Target, a DUF4160 domain-containing protein from Bdellovibrionales: MPTILLLANMIKITINPNDKHRFPHVHVLHSDKSALVSLKDFSILENSGFSEKTLKKVLKVLREEQDLLLEAWSEYNG

Starting nanobody, numbered sequentially: QVQLVESGGGLVQAGGSLRLSCAASGSISSARQIGWYRQAPGKQRELVAAIFSRGTTDYADSVKGRFTLSRDNAKNTVYLQMNSLKPEDTAVYYCNVNSRGNYWGQGTQVTVSS

Computed backbone of the complex, before any changes:
């Protein structure tokens, strides 16, 4: 999965190019932790291992960078 | 191709300040992410500070409140203001621009004496 942004503490924001039942979303990855976040409303669809505090910081970046992330999503899944 | 050249590193006493600069050979205004990484001997390279395309910044917890990333798009230059430096900040600091390509500078040494 291509990495679109790298946040502090080496948290990766990635897009999966082959998602068949697609809505715009990103994966949040660090080590064995993962989360799935909608780019439409920034709801957390899945969370394995991330604390609420960490995801709040991640969501702030995702909301502010939505246009970039939607553009990247379209490039991989459009 | 974008070439990146870091400058401003050096030797400084603990508690001191340095300002790193990263001059880009081309426009950085459309970059997805611009950042500063550091690598101390025997350690993995880590993200220190990043600025994203809409201007959001993110900092490693170890430097938050002490380091400030800024950019000057007209000069195609990115800065890292490092205040209240500690010996554990000793590392080679690298500039990175992630846009249509992923570009790295050669690095600049920062050494903080106790």
């Amino acid at each position: 999965m291509p990495t679109i942004l790298l946040l502090a503490n080496m948290i990766k924001i990635t897009i999966n190019p082959n998602d068949k039942h697609r809505f715009p979303h990103v994966h949040v990855l660090h080590s064995d932790k993962s989360a799935l976040v909608s780019l439409k409303d920034f709801s957390i669809l899945e969370n394995s291992g991330f604390s609420e505090k960490t995801l709040k910081k991640v969501l702030k970046v995702l909301r502010e960078e939505q246009d970039l992330l939607l553009e990247a999503w379209s490039e991989y899944n459009g | 191709q974008v070439q990146l050249v870091e400058s401003g590193g050096g030797l400084v006493q603990a508690g001191g300040s340095l300002r790193l600069s990263c001059a880009a050979s081309g426009s950085i205004s459309s970059a997805r992410q611009i950042g500063w990484y550091r690598q101390a001997p025997g350690k993995q390279r880590e993200l220190v500070a990043a600025i994203f395309s809409r201007g959001t910044t993110d900092y490693a917890d170890s430097v938050k409140g002490r380091f400030t990333l800024s950019r000057d798009n007209a000069k195609n230059t990115v800065y890292l203001q490092m205040n209240s430096l500690k010996p554990e900040d000793t590392a080679v600091y690298y500039c990175n621009v992630n846009s249509r390509g992923n570009y790295w500078g050669q690095g600049t040494q920062v050494t903080v004496s106790s």

All structures and binding outcomes below were predicted by computation, not measured.

## Mutant 1: Y59D

Y59D, in the binder's CDR2, was predicted to be damaging. Tyrosine and aspartate both only grazed target A8, so the contacts did not explain the loss. The starting design remained the incumbent, the best design so far.

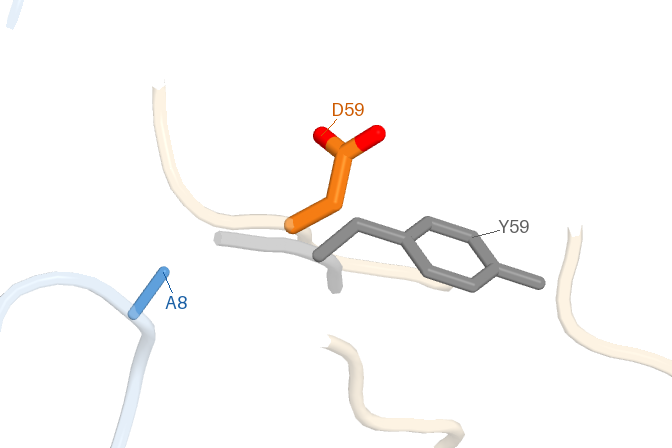
Y59D near target A8, with the old side chain gray, the new one orange and target residues blue. In every panel, a dashed line is a polar contact in that particular model; the text goes by what most predictions agree on, which may be fewer bonds.

## Mutant 2: R32Y, T56S, N98R, S99L

Together, R32Y, T56S, N98R and S99L were predicted to destabilize the complex and were discarded. In the incumbent, R32 of CDR1 lay against target L68 and formed a salt bridge with E75, while T56 of CDR2 rested on target V61 and E64. In CDR3, N98 brushed target I4 and S99 had no consistent partner. The mutant could not be placed reliably, and no single mutation could be blamed.

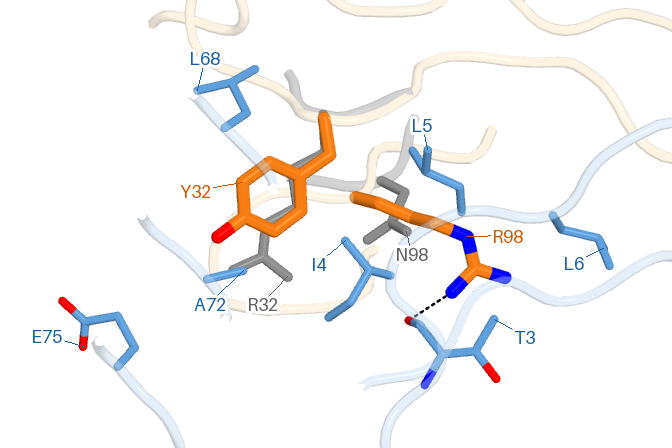
R32Y and N98R with target residues including I4, L68 and E75.

## Mutant 3: T56Y

With T56Y, the modelled interface deteriorated. The tyrosine gave up threonine's contact with target V61, reached K60 and hydrogen-bonded to E64, while binder D58 gained a salt bridge with target K57. These polar gains may not have repaid the lost hydrophobic contact. T56 stayed.

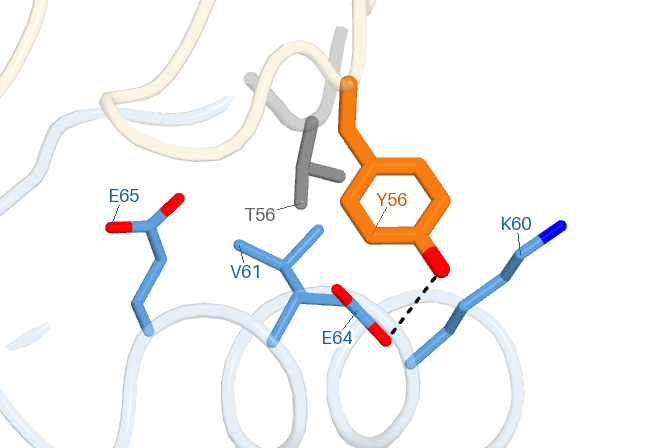
T56Y beside target K60, V61, E64 and E65.

## Mutant 4: Q33F

The CDR1 mutation Q33F was predicted to be severely damaging and was dropped. Glutamine had leaned on target L6 and hydrogen-bonded to its backbone, a bond that a phenylalanine side chain cannot make. The mutant had no trustworthy binding pose.

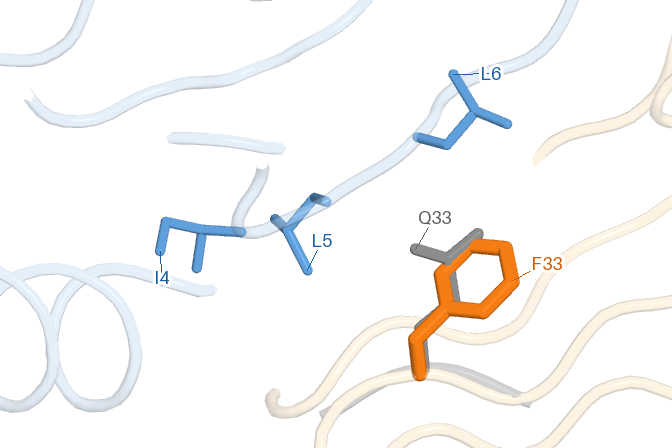
Q33F, overlaid on the incumbent's pose, near target I4, L5 and L6.

## Mutant 5: S30R, R32Y, F52M, N98H

Combining S30R, R32Y, F52M and N98H was predicted to stabilize the complex greatly, and this mutant became the incumbent. In CDR1, R30 formed a salt bridge with target E71, where serine had lacked a steady partner. Y32 gave up arginine's bridge to target E75 and lay against both I4 and L68. In CDR2, M52 kept phenylalanine's contacts with target L5, V61 and E65, but not L7. H98 turned a glancing contact with target I4 into a close one with T3 and I4, adding a hydrogen bond to the T3 backbone.

Nearby, binder Q33, L47 and S53 gained contacts with target L5, A8 and L68, respectively, while S53, R54 and D58 lost some interactions. Better coverage of the hydrophobic surface may have helped, but this mutant alone could not apportion credit.

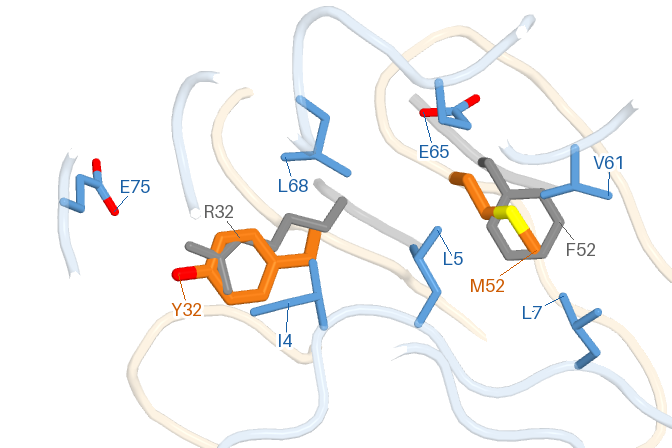
F52M and R32Y among target I4, L5, L7, V61, E65, L68 and E75.

## Mutant 6: Y59F

Y59F was predicted to be advantageous and was carried forward. Without the hydroxyl, the ring still only skimmed target A8. Binder Q33 lost its nonpolar contact with target L6, and binder R100 its salt bridge with target E75, so the contacts left the gain unexplained.

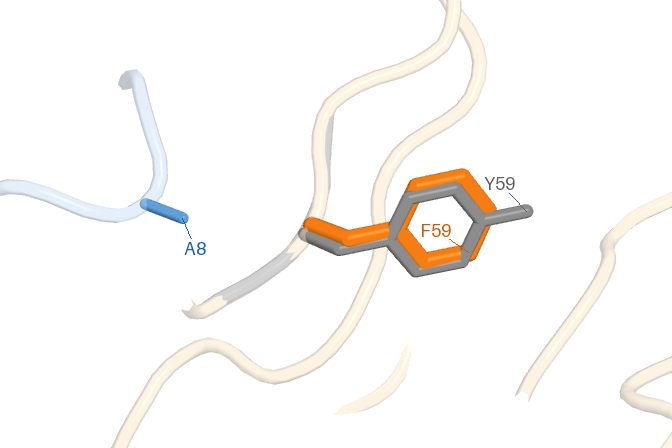
Y59F near target A8.

## Mutant 7: F59V

The modelled interface deteriorated with F59V, and F59 was retained. Valine was just as marginal a neighbour of target A8, although binder D58 regained close contact with that residue. Since aspartate had also fared poorly here, an aromatic ring may support the nanobody's own structure.

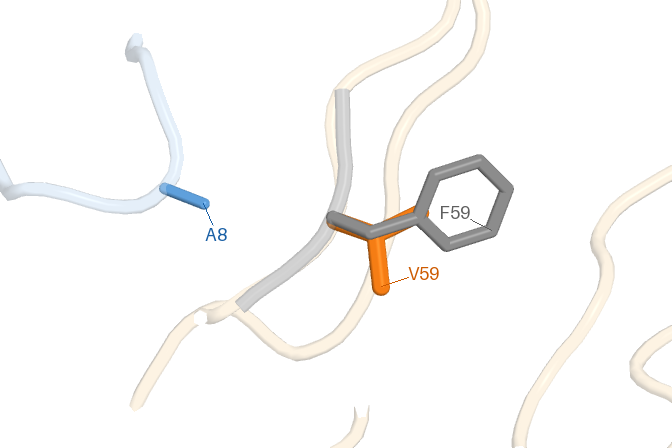
F59V near target A8.

## Mutant 8: M52F, T56S, F59Y, H98I

The set M52F, T56S, F59Y and H98I was predicted to destabilize the complex sharply and was rejected. F52 recovered target L7, while Y59 drifted from A8. I98 spread across target T3 to L6 but lacked histidine's bond to the T3 backbone. S56 scarcely reached target E64 and E65, whereas threonine had by now hydrogen-bonded to both and rested on V61. Lost hydrogen bonds may have outweighed the added hydrophobic contact, though the mutations' effects could not be separated.

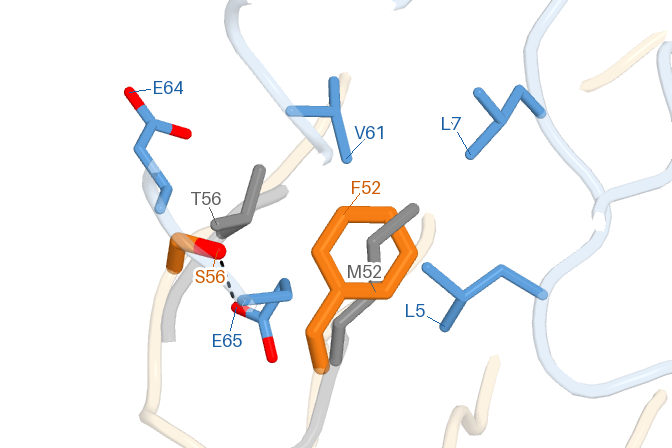
M52F and T56S with target L5, L7, V61, E64 and E65.

## Mutant 9: S53A

S53A, in CDR2, was predicted to be tolerated, leaving the incumbent unchanged. Like serine, alanine touched target L68 and hydrogen-bonded to E65 through its own backbone. The hydroxyl therefore seemed dispensable.

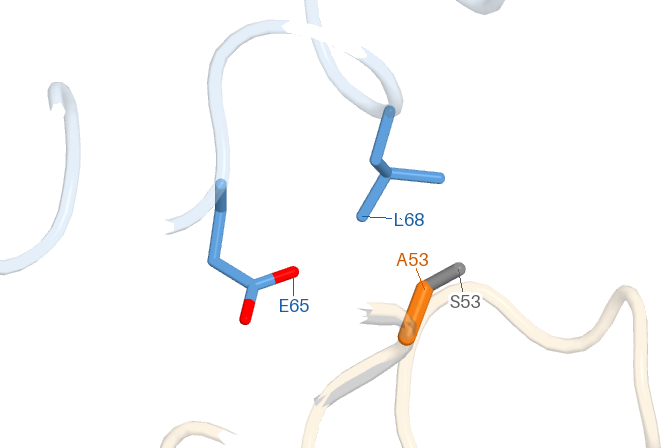
S53A beside target E65 and L68.

## Mutant 10: N102D

The modelled interface improved with the CDR3 mutation N102D, which joined the incumbent. Neither asparagine nor aspartate made lasting contact with the target, and binder H98 lost its contact with target I4. Nothing in the contacts accounted for the benefit.

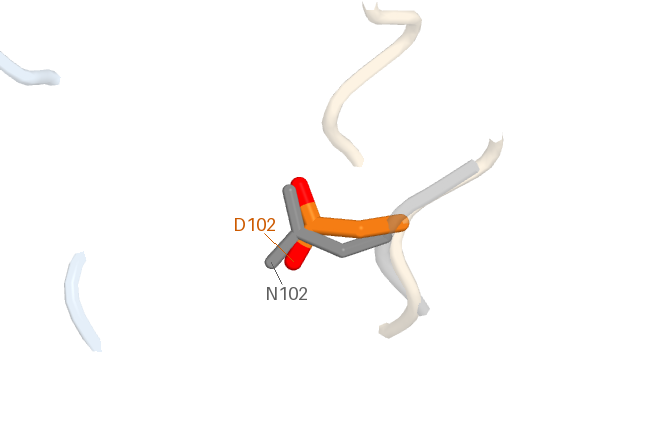
N102D, with no target residue close enough to be drawn.

## Mutant 11: Q33F

On the current incumbent, Q33F was predicted to be highly damaging and was discarded. The ring lay against target L5 and L6, but glutamine's hydrogen bond to the L6 backbone was gone, as was the bond from binder G55's backbone to target E65. Both Q33F mutants suggested that this target strand needs a polar partner for its backbone, despite its hydrophobic side chains.

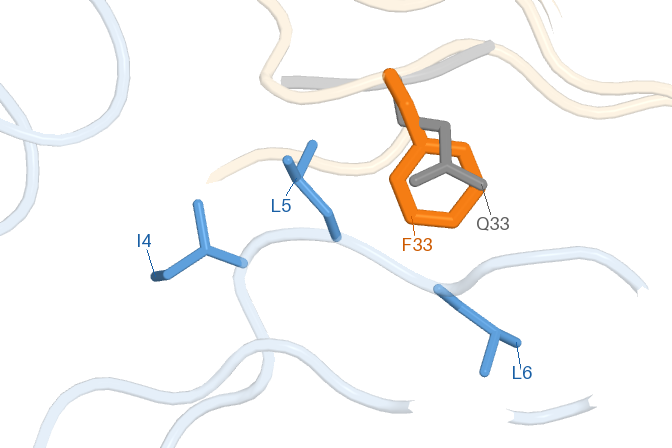
Q33F beside target I4, L5 and L6.

## Mutant 12: R100E

R100E, in CDR3, left predicted binding essentially unchanged and was not adopted. Arginine had only brushed target E75 and Y76, and glutamate brought a like charge near E75. Meanwhile, binder R54 switched its salt bridge from target D67 to E71 and settled against D67 and L68. Position 100 was probably too peripheral for its charge to matter much.

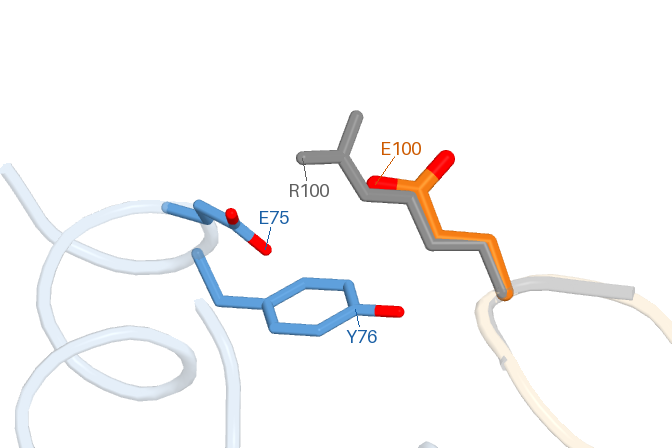
R100E near target E75 and Y76.

## Mutant 13: R54N

The CDR2 mutation R54N was predicted to destabilize the complex, so arginine stayed. Asparagine preserved the interactions with target E65 and added a hydrogen bond to the E64 backbone, but could not replace the salt bridge with D67. Binder G55 also lost its bond to target E65. A long, positive side chain appeared better suited to this acidic helical surface.

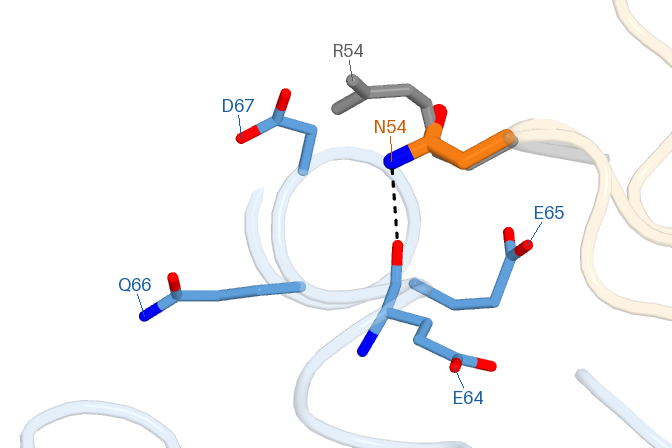
R54N with target E64, E65, Q66 and D67.

## Mutant 14: Y32R

With the reversion Y32R, the modelled interface deteriorated greatly, and Y32 was kept. Arginine still touched target I4 and L68 and restored the salt bridge with E75. However, binder L47 and M52 picked up target L7, L47 left A8, and binder G55 lost its bond to target E65. Tested alone, tyrosine clearly mattered in this background, perhaps because an uncharged ring fits better against I4 and L68.

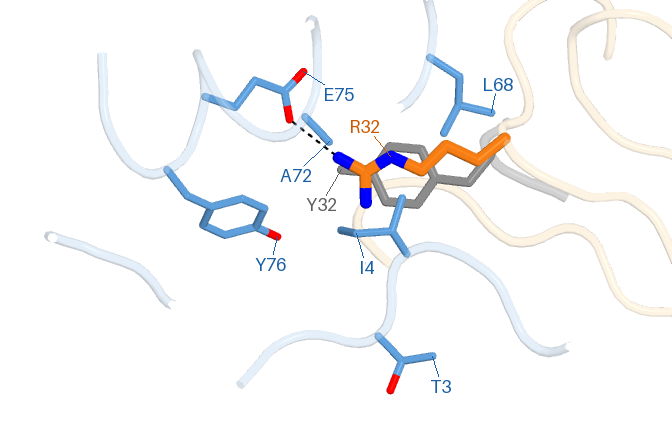
Y32R with target residues including I4, L68 and E75.

## Mutant 15: Y32D, S53N, G55Y, D58N

Introducing Y32D, S53N, G55Y and D58N was predicted to be very damaging, and none was retained. The original residues had covered target I4 and L68 (Y32), bonded to E65 through their backbones (S53 and G55) and bonded to the A8 backbone (D58). The mutant yielded no dependable pose. A charge against hydrophobic residues or extra bulk in CDR2 could each have contributed.

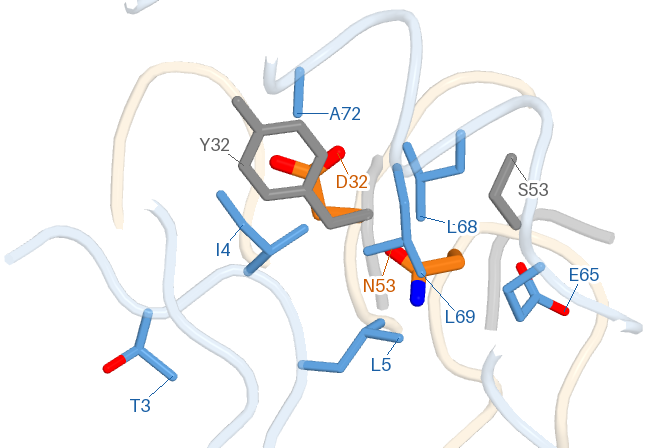
Y32D and S53N, overlaid on the incumbent's pose, near target residues including I4, E65 and L68.

## Mutant 16: S53T

S53T was predicted to be damaging and was set aside. Threonine kept serine's interactions with target E65 and L68, but binder G55 lost its backbone bond to E65. Given that alanine was tolerated, the branched side chain may have crowded the loop.

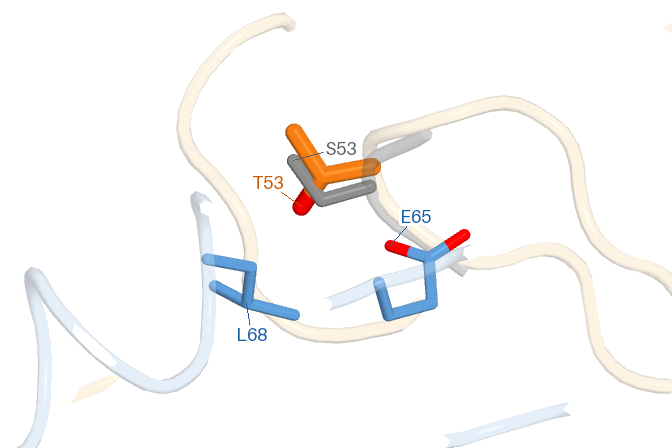
S53T beside target E65 and L68.

## Mutant 17: T56Y

Applied to the current incumbent, T56Y was predicted to be tolerated but did not displace it. Tyrosine lost threonine's side-chain hydrogen bonds to target E64 and E65, yet lay against both and V61 and kept the backbone bond to E65. Binder R54 moved its salt bridge from target D67 to E71. Retaining V61 may explain why this mutation fared better than in mutant 3.

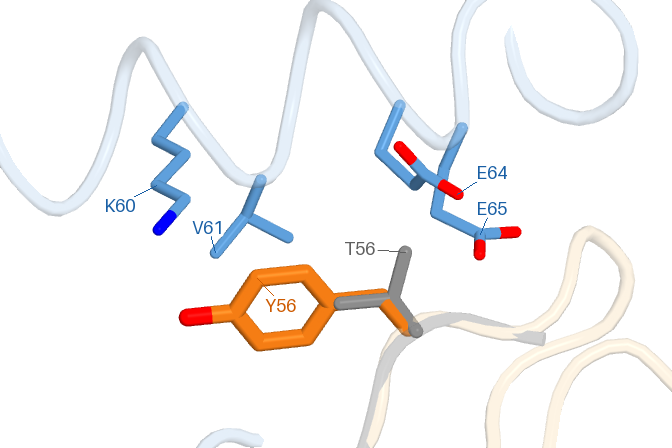
T56Y beside target K60, V61, E64 and E65.

## What the predictions favor

The best design carried S30R, R32Y, F52M, Y59F, N98H and N102D. It had a confidently modelled interface and was predicted to bind far better than the start.

Final sequence: QVQLVESGGGLVQAGGSLRLSCAASGSISRAYQIGWYRQAPGKQRELVAAIMSRGTTDFADSVKGRFTLSRDNAKNTVYLQMNSLKPEDTAVYYCNVHSRGDYWGQGTQVTVSS

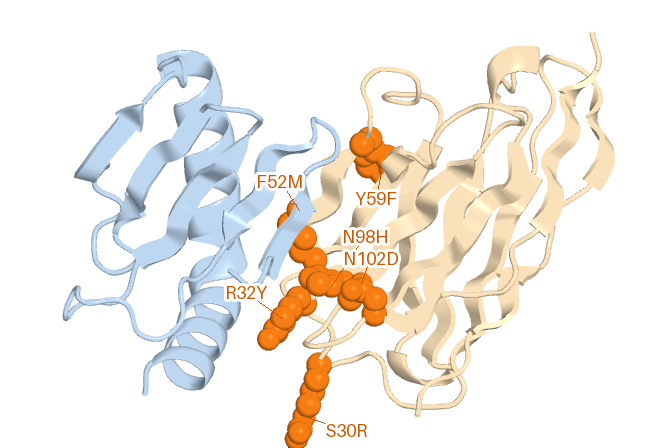
The final complex, with the target pale blue, the binder pale orange and side chains that differ from the start as orange spheres.

The predictions favor a binder that covers the target's hydrophobic strand and adjoining helical surface while hydrogen-bonding to exposed backbone. That means an aromatic Y32 against target I4 and L68, and a polar Q33 for the target's L6 backbone. Binder D58 and H98 bonded to the backbone of target A8 and T3, and hydrophobic L47 and M52 covered target L5, L6, A8 and V61, although none of these four was tested alone.

In CDR2, the predictions favor a loop whose backbone grips target E65, with serine or alanine at 53, a positive residue at 54 for the target's acidic side chains, and threonine at 56 to reach target V61, where tyrosine was at best neutral. F59 and D102 are favored for reasons the contacts did not reveal. They disfavor charge at 32, phenylalanine at 33, branching at 53 and small side chains at 59, along with changes that break G55's bond to target E65, a loss seen in several poorer mutants.